Mutating a nanobody against a Chryseobacterium AraC/XylS-type protein

The target is an HTH araC/xylS-type domain-containing protein from Chryseobacterium, possibly just one domain of it: MFNEIRDIVEDKAYYKDVGFTISQLSNILKSNNLYISKAIKLNGFSNFSHYLNTCRIENVKKLLQENDISKVTLMYIYTESGFSNQSTFNRVFKQIEGVTPSEYLTNLNIEE

The starting binder is a nanobody of 125 residues: QVQLQESGGGLVQAGGSLRLSCAASGRTGSINAVGWFRQAPGKEREFVAAIRMIRGGTKYVDSVKGRFTISRDNSKNTVYLEMNSLKPEDTAVYYCGAISRYYRRWSEEERYNYWGQGTQVTVSS

Structure prediction before any mutation:
């Protein structure tokens, strides 16, 4: 079950869809919310939101690595990763990474 | 969620070279830094080197500066430790670790969320 969830959410990049829901995932997989929730929890995530947001933050970090940040805004990066606004992005980023996006970016340039 | 596997250890004469590999699998996009630590018999695990996975940046313990080089290959999710001019005092089990959260204090083993099983390096005199 989780391999099928990962194929839809991660490989097909449905995490980038701002409005993507567990019910939509259930419909695609011809399953139900309870079974999908259980599979997600068994694979180390607290719930669907935690899993989805983890995928989104991983893409944010990938784009920060791949892009010249003097030419691409943070708004572009988090929007491309499935976040609709900065306040949600900031909260989720801190929740997963333990620091704000600003602190994270500042620390990328610090040597030891 | 992240698995690490070390390889490349072995027996080498003093002055020789080895290249260790740390292959990461699972949720590798969560990794912010990878570090190498080593533990000799009867001693505590000590920091050797670390590298940031985003925008580089490296740190070394003073005793290996100029002899060891840490690097990464993002396409293979692999971090390398190239060890040159090896000395008998470098003999240890070498462990790679990964930090999946804020990576300050990355020379402190308590910051590391995931660990490999270790690879033995033995330097004969």
């Amino acid at each position: 079950m989780f391999n099928e969830i990962r194929d839809i959410v991660e490989d097909k990049a449905y995490y980038k869809d701002v409005g993507f829901t567990i019910s939509q995932l259930s419909n695609i997989l011809k399953s139900n919310n309870l079974y999908i929730s259980k599979a997600i929890k068994l694979n180390g995530f607290s719930n669907f939101s935690h899993y989805l947001n983890t995928c989104r933050i991983e893409n944010v970090k990938k784009l920060l690595q791949e892009n010249d940040i003097s030419k691409v805004t943070l708004m572009y990066i988090y929007t491309e990763s499935g976040f609709s606004n900065q306040s949600t992005f900031n909260r989720v980023f801190k929740q997963i990474e333990g620091v704000t996006p600003s602190e994270y970016l500042t620390n990328l340039n610090i040597e030891e | 969620q992240v698995q690490l596997q070390e390889s490349g250890g072995g027996l080498v004469q003093a002055g020789g070279s080895l290249r260790l590999s740390c292959a990461a699998s699972g949720r590798t996009g969560s990794i912010n830094a990878v570090g190498w630590f080593r533990q000799a018999p009867g001693k505590e695990r000590e920091f050797v080197a670390a590298i940031r996975m985003i925008r580089g940046g490296t740190k070394y313990v003073d005793s290996v500066k100029g002899r060891f080089t840490i690097s990464r290959d993002n396409s293979k999710n692999t971090v390398y430790l190239e060890m040159n001019s090896l000395k008998p005092e470098d003999t240890a089990v070498y462990y790679c670790g990964a930090i999946s959260r804020y990576y300050r204090r990355w020379s402190e083993e308590e910051r590391y969320n995931y660990w490999g099983q270790g690879t033995q390096v033995t330097v004969s005199s």

Numbering runs sequentially along each chain, with no antibody scheme. The site spans helical target residues such as E58, K61, Q65, E97 and Y104, a loop at G98 and V99, and an acidic C-terminal tail. From CDR1, R27 forms salt bridges with target E10 and E58, while N32 meets a polar cluster. CDR2 lies along target Q65 and L108, and in CDR3, Y102 pairs its backbone with that of target E97. All structures and binding effects here come from computation, not experiment. Each candidate is compared with the parent, the best design up to that point.

The first candidate is N32H. In the parent, this CDR1 asparagine hydrogen-bonds to target K61, E97 and Y104. The mutation is predicted to be damaging, and the nanobody can no longer be placed with confidence. An amide donates and accepts hydrogen bonds in a compact space, and the larger imidazole probably cannot reproduce that geometry.

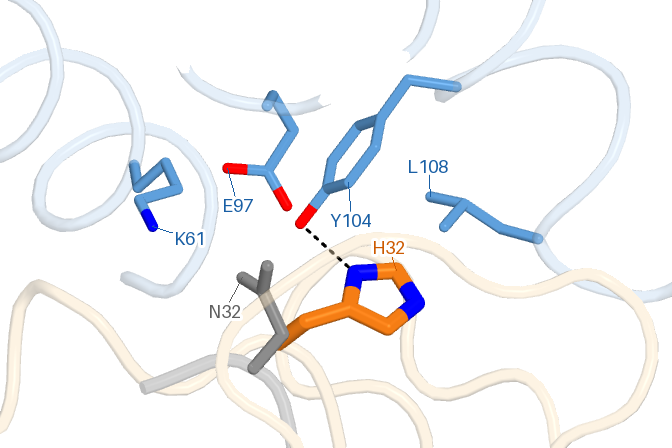
N32H beside target K61, E97, Y104 and L108, with the old side chain gray, the new one orange and the target blue. Dashes in these pictures mark polar contacts in a single prediction; the text follows the consensus of the predictions, so the two can differ.

Next door, I31L changes a residue with no consistent target contact. Predicted binding is reduced, again without a reliable pose. Contacts do not explain this, though the β-branched isoleucine may help shape CDR1.

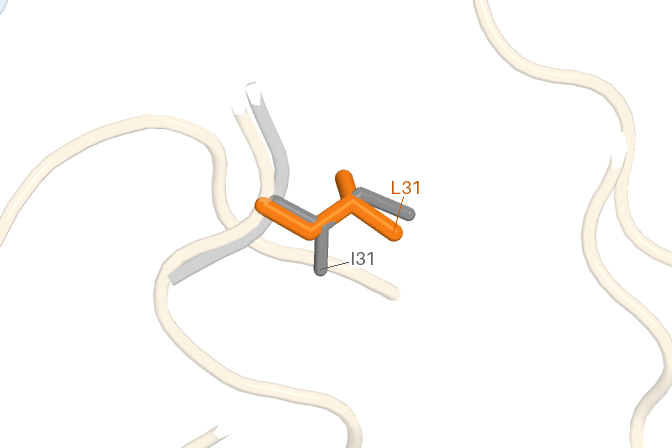
I31L laid onto the parent's pose, with no target residue close enough to draw.

S100D replaces a CDR3 serine that just grazes target E97. It is predicted to be deleterious and yields no dependable complex. A carboxylate so near a glutamate would plausibly be repelled.

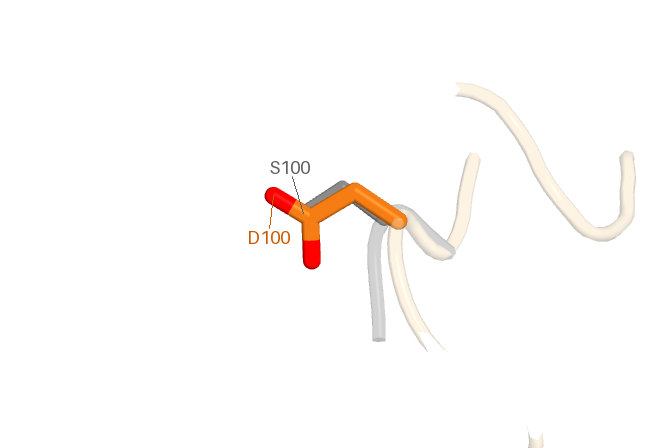
S100D overlaid on the parent's pose, with no target residue in drawing range.

In CDR2, R52T removes an arginine that hydrogen-bonds to the backbone of target I110. Predicted binding is essentially unchanged, and the parent stays. Threonine finds no lasting partner, while binder N32 gains packing against target Y104. The arginine's bond to the tail appears dispensable.

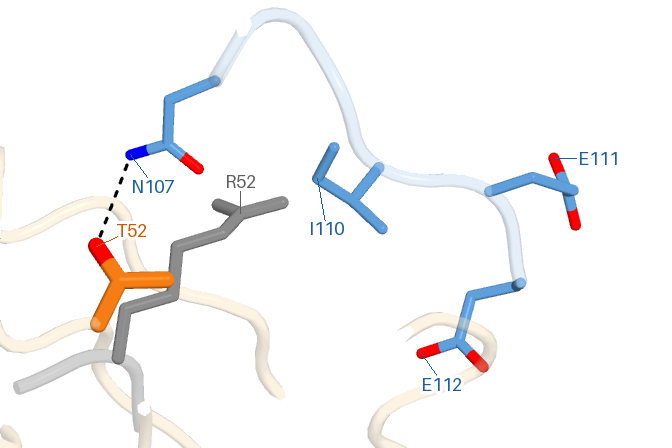
R52T with target N107, I110, E111 and E112.

T58K alters another CDR2 residue, one in marginal contact with target E112. The prediction is that it is damaging, and no convincing pose emerges. Lysine might seem suited to an acidic tail, so perhaps the cost lies in losing a threonine that supports the local fold.

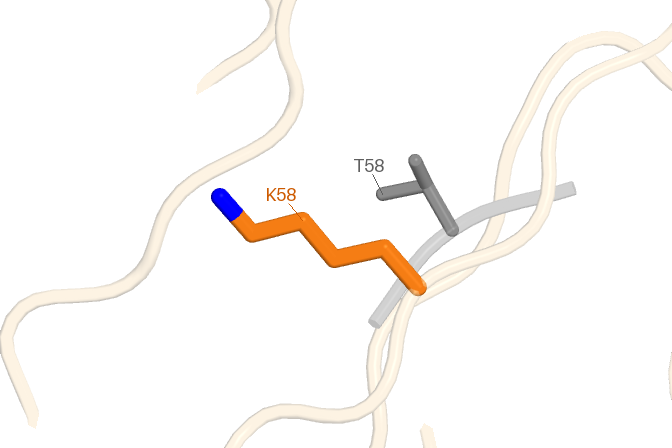
T58K, with no target residue near enough to show.

N32G strips away the side chain that bonds to target K61, E97 and Y104. This is predicted to be deleterious, with the binding mode left uncertain. Glycine offers no side-chain hydrogen bonds and may also loosen the loop.

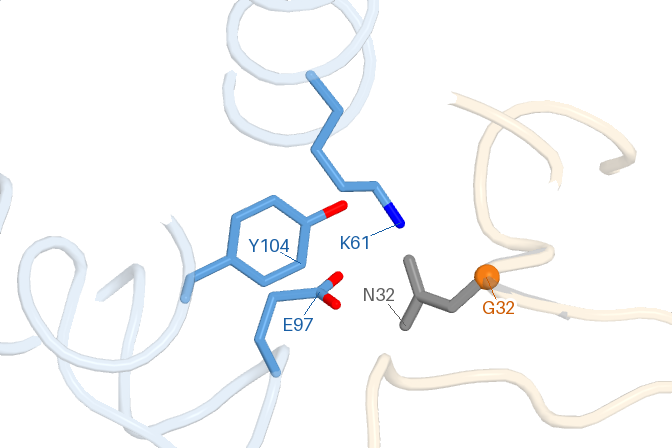
N32G laid onto the parent's pose, with target K61, E97 and Y104.

N32S offers those same target partners a hydroxyl in place of the amide. Predicted binding falls, and the pose is again unreliable. Serine is polar but probably too short to bridge the cluster.

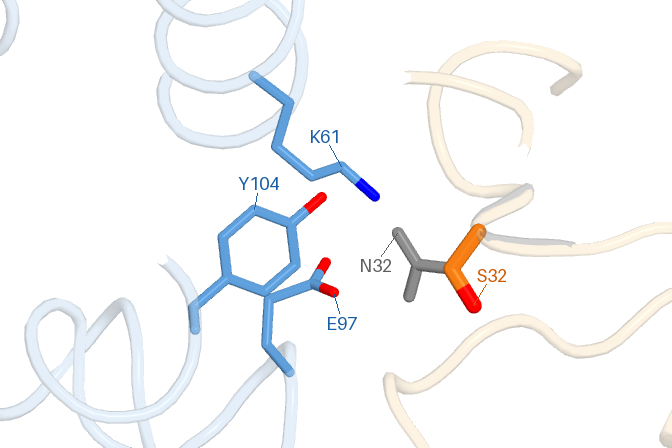
N32S overlaid on the parent's pose, next to target K61, E97 and Y104.

With N32F, an aromatic ring replaces the hydrogen-bonding amide. This mutation is predicted to be damaging too, and gives no trustworthy placement. The ring would crowd charged groups without satisfying them. Taken together, the substitutions suggest that position 32 needs both the size and the polarity of asparagine.

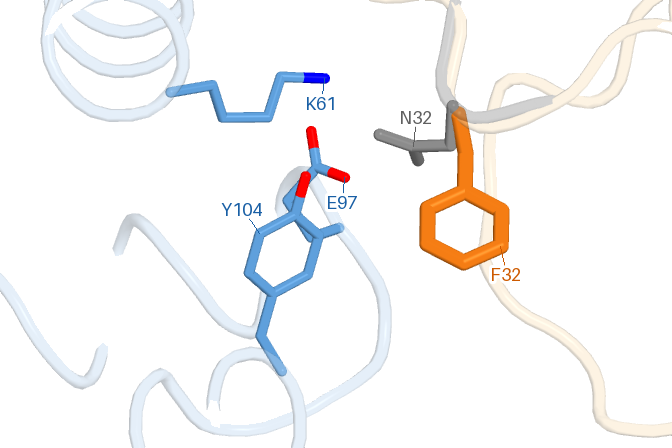
N32F placed in the parent's pose, among target K61, E97 and Y104.

R52N revisits the arginine that reaches the backbone of target I110. Predicted binding is greatly improved, and this candidate becomes the parent. The asparagine only brushes target L108, too little to account for the gain. Since threonine was neutral, removing arginine is not the whole story. The small amide may suit the conformation of CDR2 or its approach to the target.

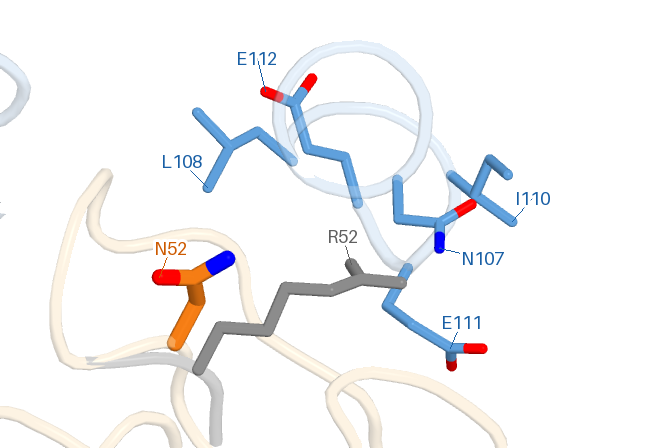
R52N with target N107, L108, I110, E111 and E112.

W106Y changes a CDR3 tryptophan that lay against target E112 in the starting design but has no persistent contact in this parent. The swap is predicted to be neutral and is not kept. The new residue hydrogen-bonds to E112 through its backbone, a contact that seems to add little.

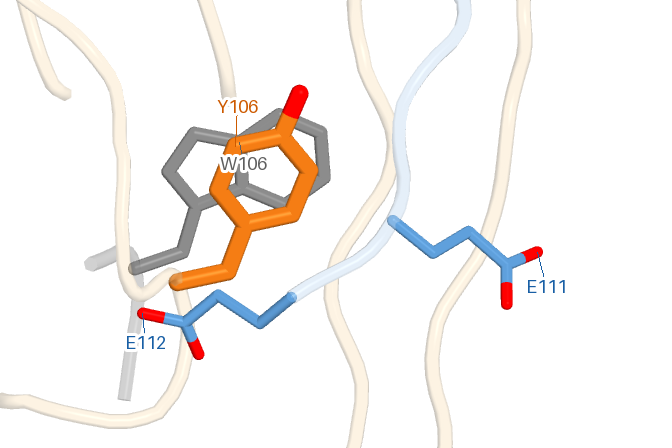
W106Y near target E111 and E112.

W106R puts a positive charge in place of the same unengaged tryptophan. It is predicted to be beneficial, and the parent now carries R52N/W106R. The arginine has no stable partner either, but binder N32 and N52 gain packing against target Y104 and L108, respectively. Long-range attraction to the acidic tail, which tyrosine could not supply, is one possible reason, although no salt bridge appears.

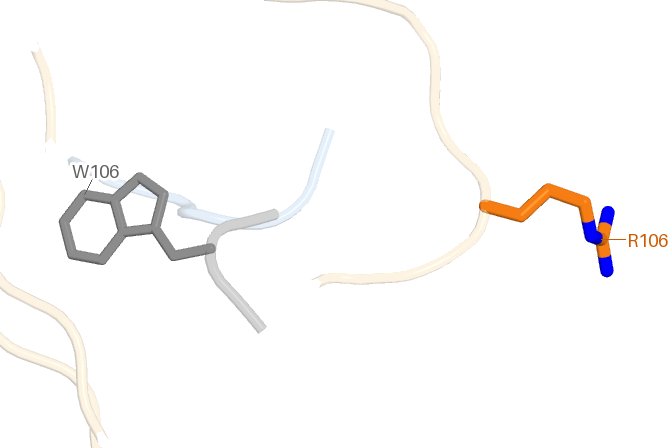
W106R with the previous binder laid onto the new pose and no target residue close enough to draw.

I54Y enlarges a CDR2 residue that rests against target K61, L64 and Q65. The mutation is predicted to be advantageous and is carried forward. Tyrosine sits against target L64, Y104 and L105, and binder N52 gains a hydrogen bond to target N107. In exchange, binder N32 loses its hydrogen bond and packing with target Y104, and binder Y102 loses its packing there too. The broad ring probably covers this hydrophobic patch between helices better than isoleucine does.

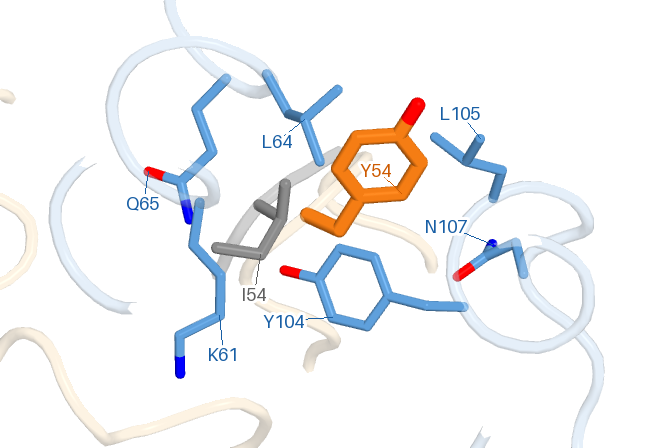
I54Y with target K61, L64, Q65, Y104, L105 and N107.

R104M neutralizes an arginine in the binder's CDR3 that makes only glancing contact with target E111. Predicted binding is sharply reduced. Methionine is just as peripheral, but the bond from binder N52 to target N107 disappears, and binder R27 comes close to the like-charged target R6. The arginine may help orient the nanobody through attraction to the tail, despite touching so little.

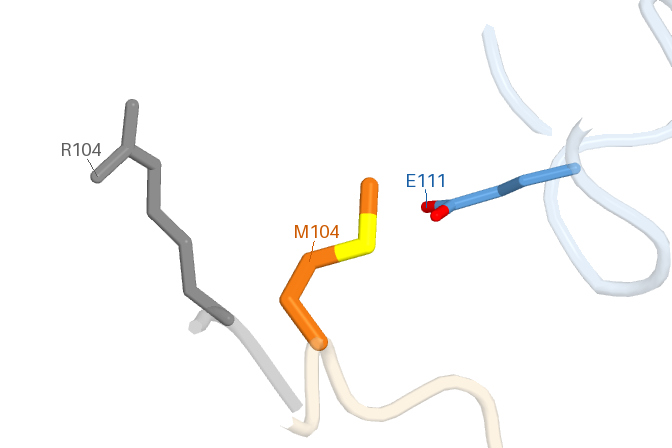
R104M beside target E111.

Y54M trades the ring lying on target L64, Y104 and L105 for a flexible hydrophobic chain. It is predicted to be strongly deleterious. Methionine reaches all of those residues and Q65 besides, and binder N32 regains its contacts with target Y104, while binder R101 loses its packing against target G98. Touching the same neighbors is apparently not enough, and the flat, rigid shape of tyrosine may be what matters.

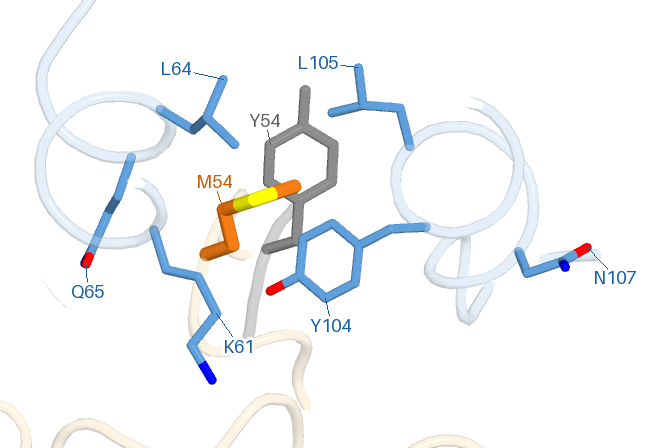
Y54M with target K61, L64, Q65, Y104, L105 and N107.

Y103W enlarges a CDR3 tyrosine that only skims target E111. Here predicted binding drops steeply. Tryptophan makes no regular contact, and although binder N32 recovers its bond to target Y104, binder R101 loses both its hydrogen bond to the target Q95 backbone and its packing against G98. The bulkier ring may disturb how CDR3 presents R101.

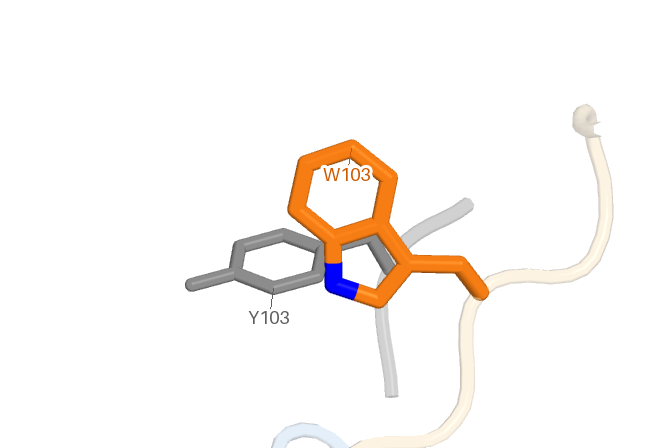
Y103W, with no target residue within drawing distance.

Y102L changes the binder residue that pairs backbones with target E97 and leans on V99. The mutation is predicted to be severely damaging. Leucine keeps both interactions and adds contacts with target Y104 and N109, yet binder R101 stops packing against E97 and G98. The tyrosine ring probably helps seat this stretch of CDR3 in a way the extra contacts cannot replace.

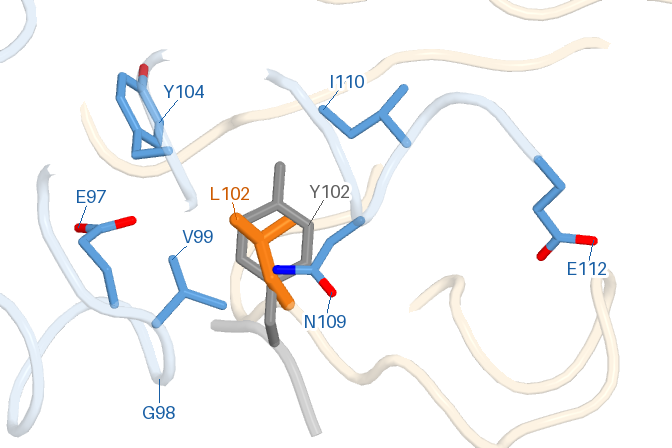
Y102L with target E97, G98, V99, Y104, N109, I110 and E112.

Y54A cuts the ring on target L64, Y104 and L105 back to a methyl group. Predicted binding is much reduced. The pose shifts, leaving alanine against target L108. Binder R55 now meets target I69, and binder N32 and Y102 return to target Y104, but N52 loses its bond to target N107 and R101 lets go of Q95 and G98. As with methionine, this suggests that the ring helps position the whole interface.

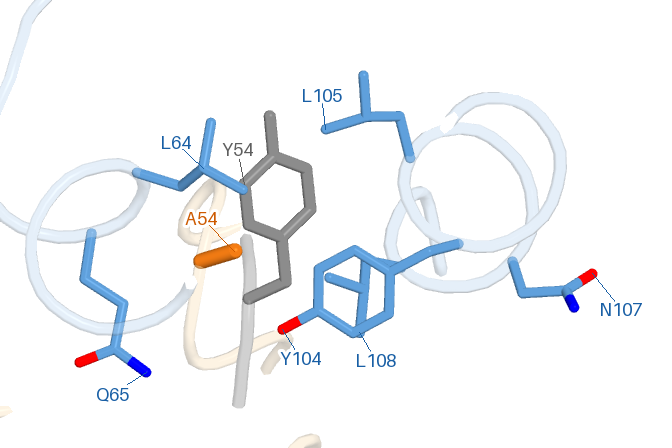
Y54A with target L64, Q65, Y104, L105, N107 and L108.

The best design overall is R52N/I54Y/W106R: QVQLQESGGGLVQAGGSLRLSCAASGRTGSINAVGWFRQAPGKEREFVAAINMYRGGTKYVDSVKGRFTISRDNSKNTVYLEMNSLKPEDTAVYYCGAISRYYRRRSEEERYNYWGQGTQVTVSS

Its predicted binding is far better than that of the starting nanobody, though the modelled interface is only moderately confident.

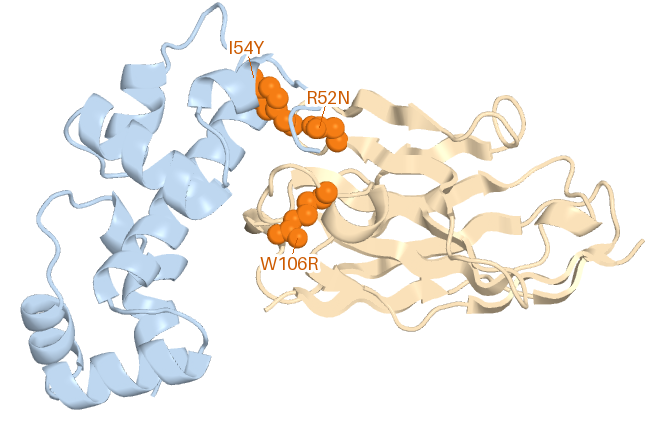
The final complex, with the target pale blue, the binder pale orange and the side chains that differ from the start as orange spheres.

For this target, the predictions favor an aromatic residue at binder position 54, with tyrosine covering target L64, Y104 and L105, and small amides at 32 and 52. N32 bridges target K61 and E97, and N52 reaches target N107. In CDR3 they favor tyrosine at 102, against target E97 and V99, and arginines at 104 and 106, perhaps because of the acidic tail. Binder R27, paired with target E10 and E58, and R101, lying along target Q95, E97 and G98, also carry the modelled interface, though neither was mutated. So do backbone hydrogen bonds from binder G29 and S30 to target K61 and from M53 to target Q65, which framework K76 also bonds.

The predictions disfavor replacing binder N32, losing the rings at 54 or 102, enlarging Y103, neutralizing R104 or placing an acid at 100, near target E97. They also favor leaving binder I31 and T58 alone, even though these make little or no contact. Extra contacts are a poor guide by themselves, since several candidates gain some while loosening R101 and are predicted to bind far worse.